Side-chain replacements in a minibinder against the methyltransferase RsmD

The target is the bacterial 16S rRNA (guanine(966)-N(2))-methyltransferase RsmD.

Target sequence: MRVIRGKYGHRRFDVPKSFNARPTTDFAKENLFNILSNRFDFEGLSAIDLFSGTGSIALELVSRGCSSVTSIEKRREHAAFIRNLIKHLNEENCWRVFETDVFLFLERNKVCHRYDLVFADPPYALTELEQLPTKVLESNILAEDGLFILEHPKDFSFTEHPRFEEHRAYGSVNFTFFR

Starting binder sequence: QEDEEEFEKMSKFQLMHRAQELIQEAEEAGRISEDEKYEYEFALMQIEYQDDPNAKALLLALIRILRRI

Predicted structure:
């Protein structure tokens, strides 16, 4: 995976081929972060990356100076990869990973912390994908004035969701923004 | 005793990382269930977000428990 800008900009981090992870394209990630950098100063932000995978989005947030980044990842091998990366980069003070299921986390984590930025890139085959925005937004993990971003396939539309803000497409990658 | 002294020198974030390693080891060995693992993970998350002056003491106590199971 490649970091685009910030502290680790232009660096590559090898991901084991056995992971079979679907990466967000560099084009989609660059456009997403152009939007975010125009909206936020990353210093002072608390962000959570749901379905963090190999940590591509989380690492970009760290690289851009985000003060607190939390990764949620259910797969042990992926969580271990992220944990080793955090340790290798000496980023333990701002980046943490929890090996748990996103839906269990949302159900149990009602008062732990509210995040300024919530990102979710679920597996496209996830049967709960259509209900995911409602589950995230009702779990109270989003701070007042916070932003929730869902990556999803083109087959899904959330424009009728009560908290829908915006939709952007970059090739086959779709981001829907909720507030 | 020696391990105890090492842990007391660690930062809150290093203690968090060490606790997660112990949780993973205990689950892999069958000493805790998957549900118990999630309960420990949630306890760590709560400690992480509290600006509690006792956070390190809570983490050290949790690590002592995890090392005994």
């Amino acid at each position: 995976m490649r970091v685009i800008r910030g502290k680790y900009g232009h660096r590559r981090f090898d991901v084991p081929k056995s992971f079979n992870a679907r990466p967000t394209t560099d084009f989609a990630k660059e456009n997403l972060f152009n939007i975010l950098s125009n909206r936020f100063d990353f210093e002072g932000l608390s962000a959570i990356d749901l379905f963090s995978g190999t940590g591509s989005i989380a690492l970009e947030l760290v690289s851009r100076g985000c003060s607190s980044v939390t990764s949620i990842e259910k797969r042990r091998e992926h969580a271990a990869f992220i944990r080793n990366l955090i340790k290798h980069l000496n980023e333990e003070n701002c980046w943490r990973v929890f090996e748990t299921d996103v839906f269990l986390f949302l159900e149990r984590n009602k008062v732990c912390h509210r995040y300024d930025l919530v990102f979710a890139d679920p597996p496209y085959a996830l049967t709960e994908l259509e209900q995911l925005p409602t589950k995230v937004l009702e779990s109270n993990i989003l701070a007042e004035d916070g932003l929730f971003i869902l990556e999803h396939p083109k087959d899904f539309s959330f424009t009728e969701h009560p908290r829908f803000e915006e939709h952007r497409a970059y090739g086959s990658v779709n981001f829907t923004f909720f507030r | 005793q020696e391990d105890e002294e090492e842990f007391e020198k660690m930062s809150k974030f290093q203690l968090m990382h060490r606790a997660q390693e112990l949780i993973q080891e205990a689950e892999e060995a069958g000493r805790i269930s998957e549900d118990e693992k999630y309960e420990y993970e949630f306890a760590l998350m709560q400690i992480e977000y509290q600006d509690d002056p006792n956070a390190k003491a809570l983490l050290l106590a949790l690590i002592r428990i995890l090392r005994r199971i």

All structures and changes in binding described here are computed predictions, not measurements.

1. The first mutant carries F13T and H17N in the binder's second helix. In the starting design, Phe13 rests against the target's Glu92 and Asn93, while His17 grazes its Arg83 and Lys87. Following these replacements, the target is predicted to be bound better than by the starting design, and both are kept. Thr13 stays against target Glu92 and hydrogen-bonds to Asn93, and Asn17 hydrogen-bonds to target Arg96. The binder's Met16 and Gln20 also engage Arg96, its Glu48 loses its packing there, and its Met45 reaches target Ile72. Small polar side chains probably suit this polar patch, though neither replacement can be credited alone.

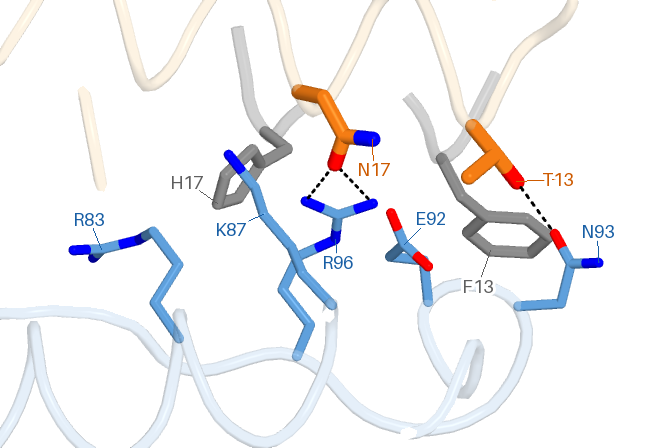
F13T and H17N, with old side chains in gray, new ones in orange, and target Arg83, Lys87, Glu92, Asn93 and Arg96 in blue. Here and below, any dashes link polar atoms that lie close in one sampled model; the description keeps to bonds found in a majority of the models.

2. L44Y replaces a leucine in the binder's third helix that lightly touches target Phe98. After this replacement, the binder is expected to hold the target far more loosely than the best design so far does, and Leu44 stays. No reliable bound arrangement emerges, so the tyrosine's contacts are unknown. Its large, rigid ring may not fit the available space.

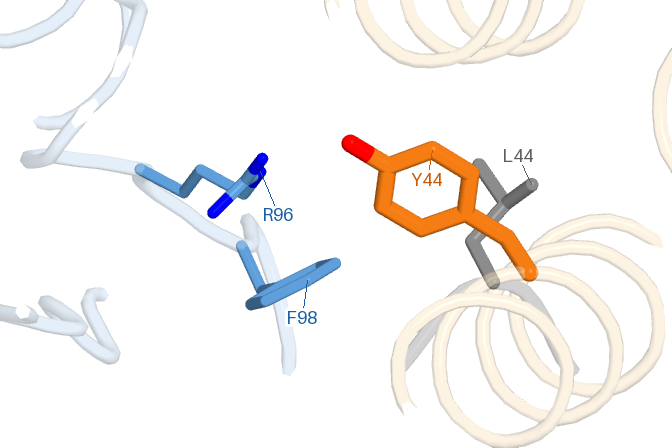
L44Y with target Arg96 and Phe98.

3. Y49R alters a third-helix tyrosine that lies against the target's His113 and Tyr115 and hydrogen-bonds to its Thr70 and Tyr115. With this replacement, predicted binding suffers greatly, and the mutant is dropped. The binder can no longer be placed with confidence. A flexible, positively charged side chain is plausibly a poor substitute for a ring nestled against other rings.

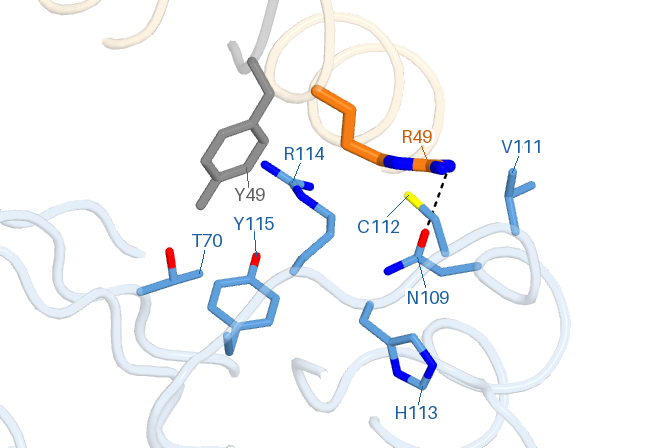
Y49R with nearby target residues, including Thr70, His113, Arg114 and Tyr115.

4. This mutant combines E21Y in the second helix with E39Q in the third. Glu21 only brushes target Lys87, whereas Glu39 forms a salt bridge with target Arg108. Following the pair, the target is predicted to be bound worse than by the best design so far, and neither is kept. Tyr21 finds no lasting partner, and Gln39 scarcely reaches Arg108, which pairs with binder Asp35 instead. Binder Tyr49 also loses its hydrogen bond to target Tyr115. Removing negative charges near basic target residues may explain the loss.

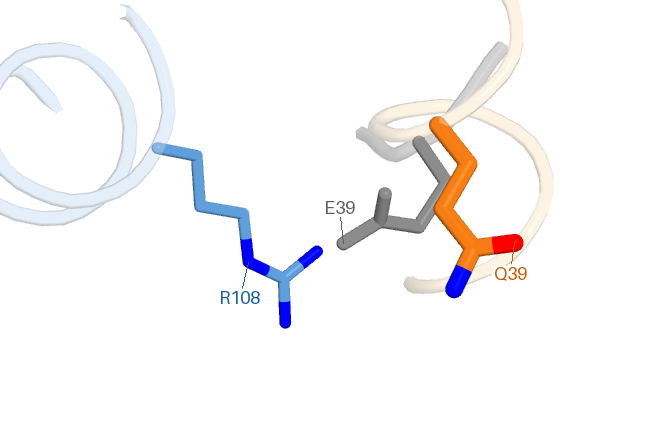
E39Q with target Arg108.

5. K37R and Y38K change neighbors in the third helix. Lys37 forms a salt bridge with target Glu99 close to the like-charged Arg76, and Tyr38 lies against target Glu99 and Thr100. After these replacements, the modelled binder holds on more loosely than the best design so far, so both are discarded. Arg37 keeps the salt bridge and adds a hydrogen bond to the Glu99 backbone, but Lys38 makes only glancing contact. Binder Met45 and Tyr49 lose their links to target Ile72 and Thr70, respectively. Loss of the tyrosine's broad packing surface is a likely cause, although the arginine may contribute.

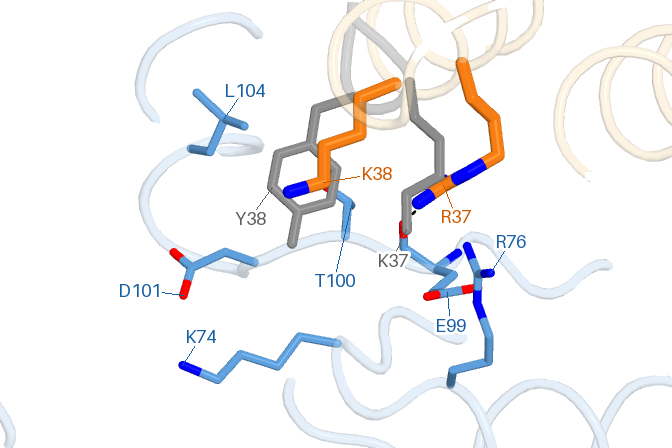
K37R and Y38K with target residues including Arg76, Glu99, Thr100 and Leu104.

6. Q46D replaces a third-helix glutamine that has marginal contact with target Cys112. Here predicted binding improves, and the replacement joins F13T and H17N in the best design so far. Asp46 sits against Cys112 and forms salt bridges with target Arg108 and Lys110, while binder Glu39 gives up its own bridge to Arg108. A short acidic side chain appears to complement this basic stretch better than a neutral amide does.

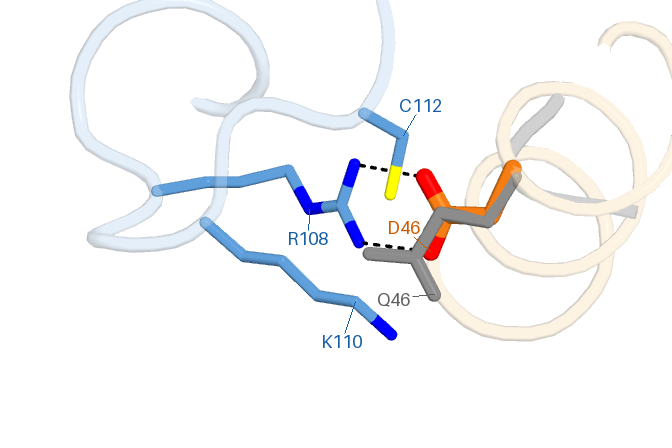
Q46D with target Arg108, Lys110 and Cys112.

7. Y38K is now paired with E41L, also in the third helix. Tyr38 contacts the target's Glu99, Thr100 and Leu104, and Glu41 hydrogen-bonds to the backbone of Glu99. Following these replacements, the target is expected to be bound far worse than by the best design so far, and neither is retained. The complex is too uncertain for contacts to be assigned. Lysine lacks the ring's flat surface and a leucine side chain cannot satisfy a polar backbone group, so either could be responsible.

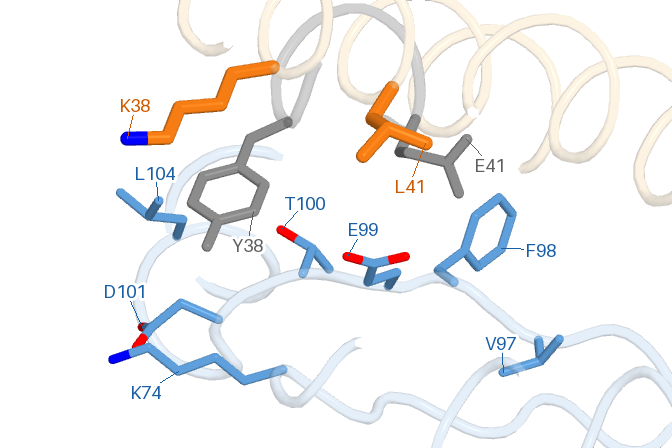
Y38K and E41L with target residues including Phe98, Glu99, Thr100 and Leu104.

8. Q14A shortens a second-helix glutamine that has no persistent contact with the target. After this replacement, the binder is predicted to hold on much more loosely than the best design so far, and Gln14 stays. No dependable complex is obtained, and the contacts do not explain the result.

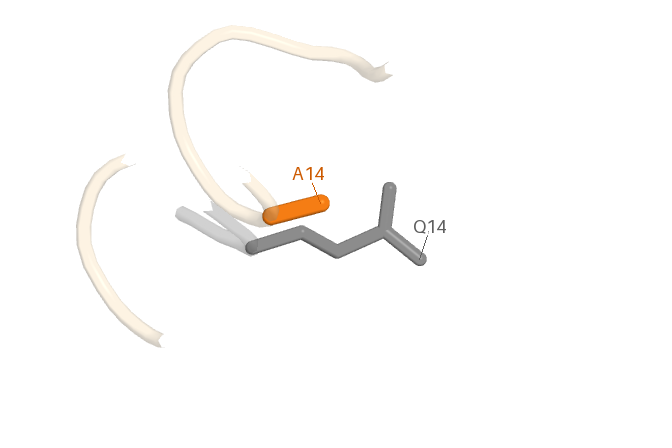
Q14A, with no target residue close enough to be drawn.

9. This mutant joins K37R to E48Y in the third helix. Lys37 pairs with target Glu99 near Arg76, and Glu48 forms a salt bridge with target Arg96. With the two together, computed binding suffers severely, and both are set aside. Arg37 again keeps its bridge and bonds to the Glu99 backbone, while Tyr48 merely leans on Arg96. Binder Glu39 and Asp46 gain contacts, but binder Thr13 and Asn17 lose hydrogen bonds to target Asn93 and Glu92, and binder Phe42 leaves target Thr100. The bulky tyrosine may disturb the polar network around Arg96, although K37R has now appeared in two poorer mutants and cannot be cleared.

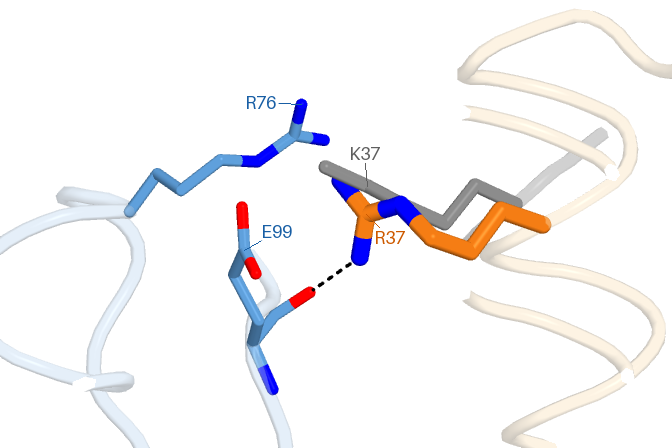
K37R with target Arg76 and Glu99.

10. E41L is combined with D51G. Glu41 bonds to the backbone of target Glu99, while Asp51, in a binder loop, has no regular target partner. Following these replacements, the target is predicted to be bound far less well than by the best design so far, and the mutant is rejected. Its position on the target is unresolved. The recurrence of E41L casts suspicion on the leucine, but glycine could also make the loop too flexible.

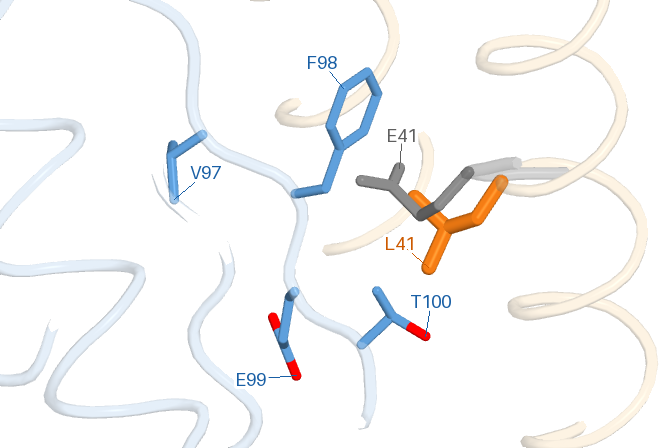
E41L with target Val97, Phe98, Glu99 and Thr100.

11. K37H and E41F alter two binder residues that engage target Glu99, Lys37 through a salt bridge and Glu41 through a hydrogen bond to its backbone. After both replacements, the binder's expected hold is far looser than that of the best design so far, and neither is adopted. No trustworthy binding geometry is found. Histidine, being mostly uncharged, probably cannot sustain the bridge, and phenylalanine puts another hydrophobic group beside the target's polar backbone.

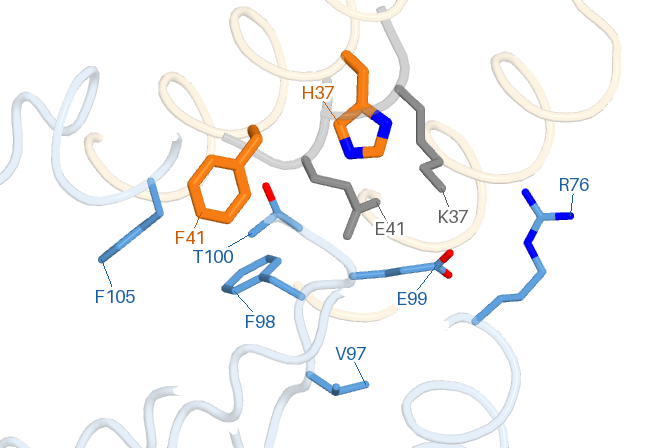
K37H and E41F with target residues including Arg76, Phe98, Glu99 and Phe105.

12. S11N replaces a serine in a binder loop that makes no sustained contact with the target. Predicted binding is essentially unaffected, and the best design so far keeps Ser11. Asn11 likewise finds no partner, which is consistent with a mild polar exchange outside the interface.

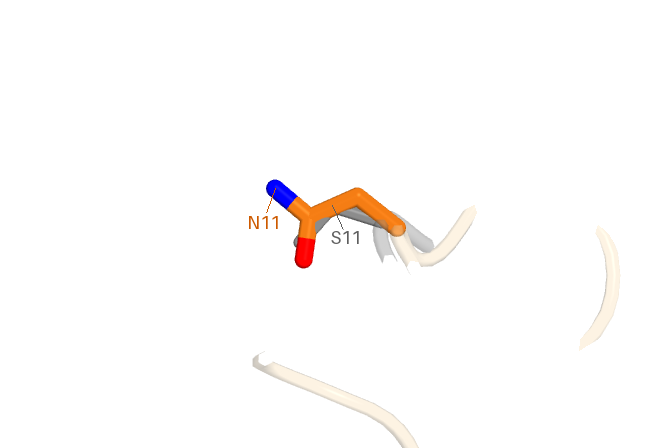
S11N, with no target residue near enough to show.

13. Q24E puts a negative charge on a second-helix position where glutamine just reaches target Arg83. Following this replacement, the target is predicted to be bound far worse than by the best design so far, so Gln24 remains. The mutant has no credible placement on the target. A glutamate near an arginine might seem favorable, and the contacts leave the loss unexplained. Repulsion from target Glu99 or the binder's own acidic residues is one possibility.

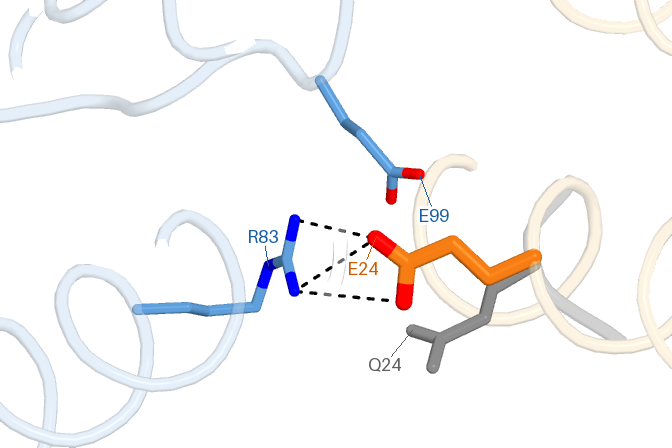
Q24E with target Arg83 and Glu99.

14. N17H restores the starting histidine and is accompanied by L44M. Asn17 hydrogen-bonds to the target's Glu92 and Arg96, and Leu44 skims its Phe98. After these replacements, the modelled binder holds the target much more loosely than the best design so far does, and both are dropped. New contacts cannot be read from the uncertain complex. Histidine may fail to reproduce the asparagine's hydrogen bonds, but this is also another large loss involving position 44.

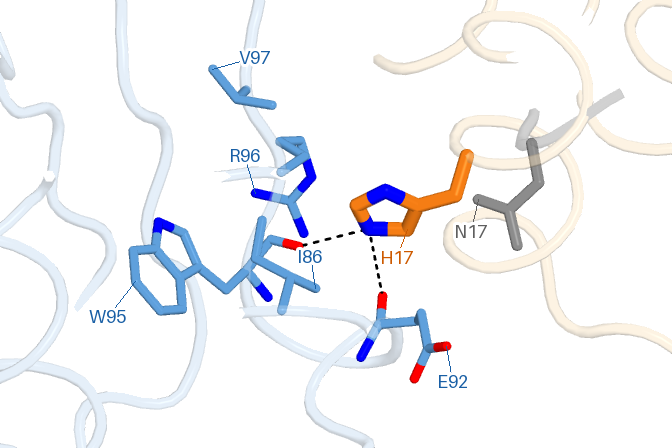
N17H with target residues including Glu92, Trp95 and Arg96.

15. M45A and Y49F both trim third-helix side chains. Met45 sits against the target's Ile72, Phe98 and Phe105, while Tyr49 contacts its His113 and Tyr115 and hydrogen-bonds to its Thr70. With this pair, predicted binding suffers, and the mutant is not carried forward. Ala45 retains only Phe98, and Phe49 only Tyr115. Contacts shift around binder Tyr38, Glu39 and Phe42, and binder Asp46 loses its bridge to target Arg108. Alanine is probably too small to cover the hydrophobic patch that methionine spans.

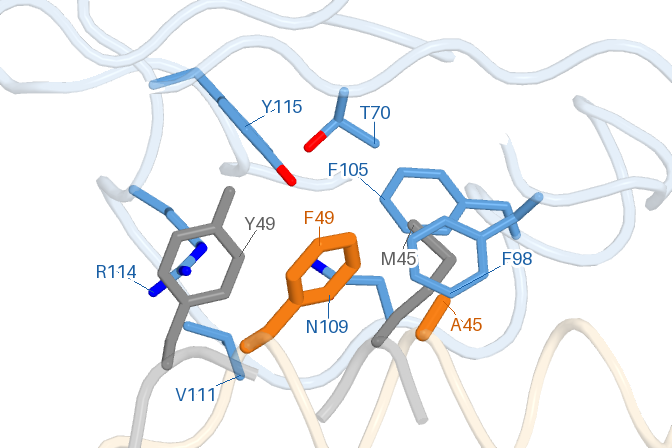
M45A and Y49F with target residues including Thr70, Phe98, Phe105 and Tyr115.

16. Y49F is next paired with E48Q. Glu48 forms a salt bridge with target Arg96, and Tyr49 bonds to target Thr70 while resting on His113 and Tyr115. Following these replacements, the target is predicted to be bound better than by the best design so far, and both are kept. Gln48 takes over the hydrogen bond to Thr70 and lies against target Phe98, while Phe49 preserves the ring contacts. The backbone of binder Thr13 now bonds to Arg96, and binder Asp35 and Glu39 pair with target Arg108. In exchange, binder Asp46 loses its Arg108 bridge and its packing against target Cys112, and binder Glu41 loses its bond to target Glu99. The replacements may be complementary, with the amide supplying the bond that the tyrosine hydroxyl made.

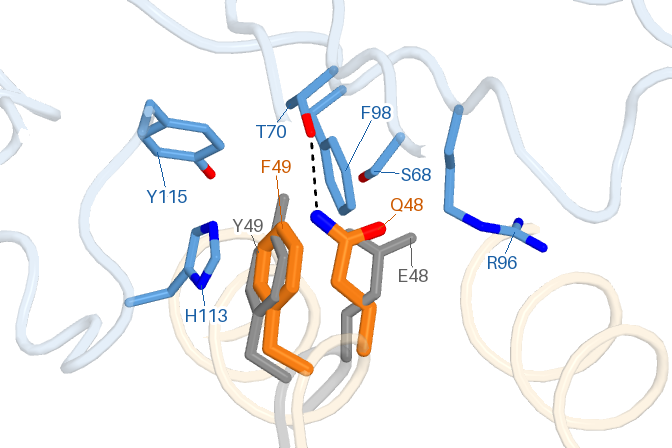
E48Q and Y49F with target residues including Thr70, Arg96, Phe98, His113 and Tyr115.

17. E5A, in the binder's first helix, is combined with the loop replacement S11N. Neither Glu5 nor Ser11 touches the target consistently. After these replacements, the binder is expected to hold on about as tightly as the best design so far, and neither is retained. Both new side chains remain without steady partners, which probably explains the lack of effect, although binder Asp46 loses a hydrogen bond to the backbone of target Cys112.

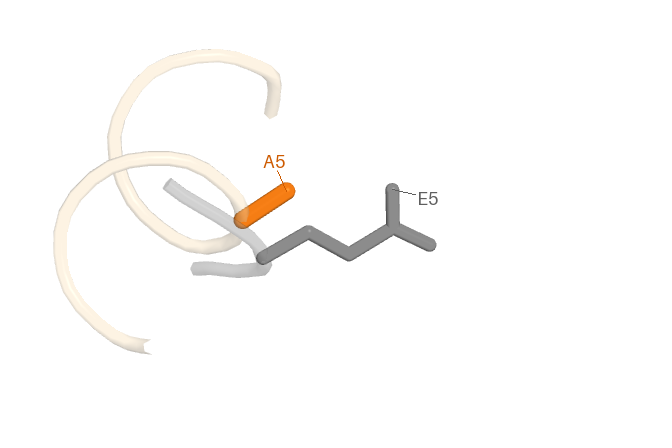
E5A, with no target residue within drawing range.

The best design overall is mutant 16, which carries F13T, H17N, Q46D, E48Q and Y49F. Its interface is modelled with confidence, and its predicted binding is far better than that of the starting design.

Final binder sequence: QEDEEEFEKMSKTQLMNRAQELIQEAEEAGRISEDEKYEYEFALMDIQFQDDPNAKALLLALIRILRRI

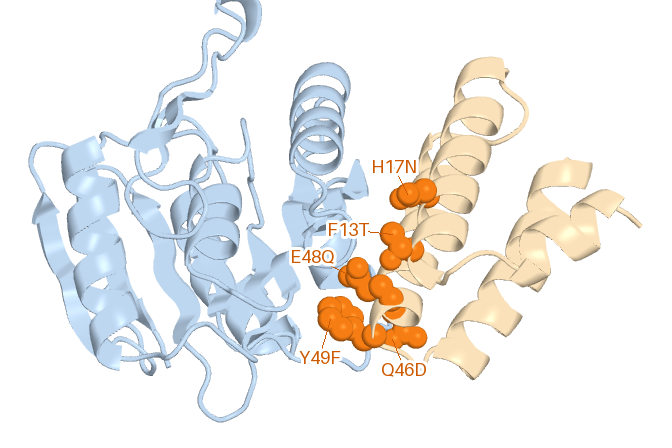
The whole final complex, with the target in pale blue, the binder in pale orange, and side chains that differ from the start as orange spheres.

The predictions favor a binder whose third helix covers the target's hydrophobic surface with large side chains. Binder Tyr38 and Phe42 lie over target Thr100 and Leu104, with Phe42 extending to Phe105 and Arg108, and binder Met45 spans target Ile72, Phe98 and Phe105. Binder position 49 suits an aromatic ring against target His113 and Tyr115. Its hydroxyl appears dispensable when a glutamine at position 48 bonds to target Thr70.

Around this core, the predictions favor matched polar groups. Threonine and asparagine at binder positions 13 and 17, together with Gln20, hydrogen-bond to the patch formed by target Glu92, Asn93 and Arg96. Binder Glu27 and Glu28 meet target Arg76, binder Asp35 and Glu39 meet target Arg108, and binder Lys37 meets target Glu99. Aspartate at binder position 46, facing the target loop from Lys110 to Cys112, is the only replacement shown to improve predicted binding on its own.

The predictions argue against arginine at binder position 49, tyrosine at 44, glutamate at 24 and alanine at 14, and the last three show that a residue with little target contact is not necessarily free to change. Less certainly, because they occur only in paired replacements, they also disfavor hydrophobic side chains at 41, lysine at 38, alanine at 45, tyrosine at 48, and the loss of binder Asn17, Lys37 or Glu39.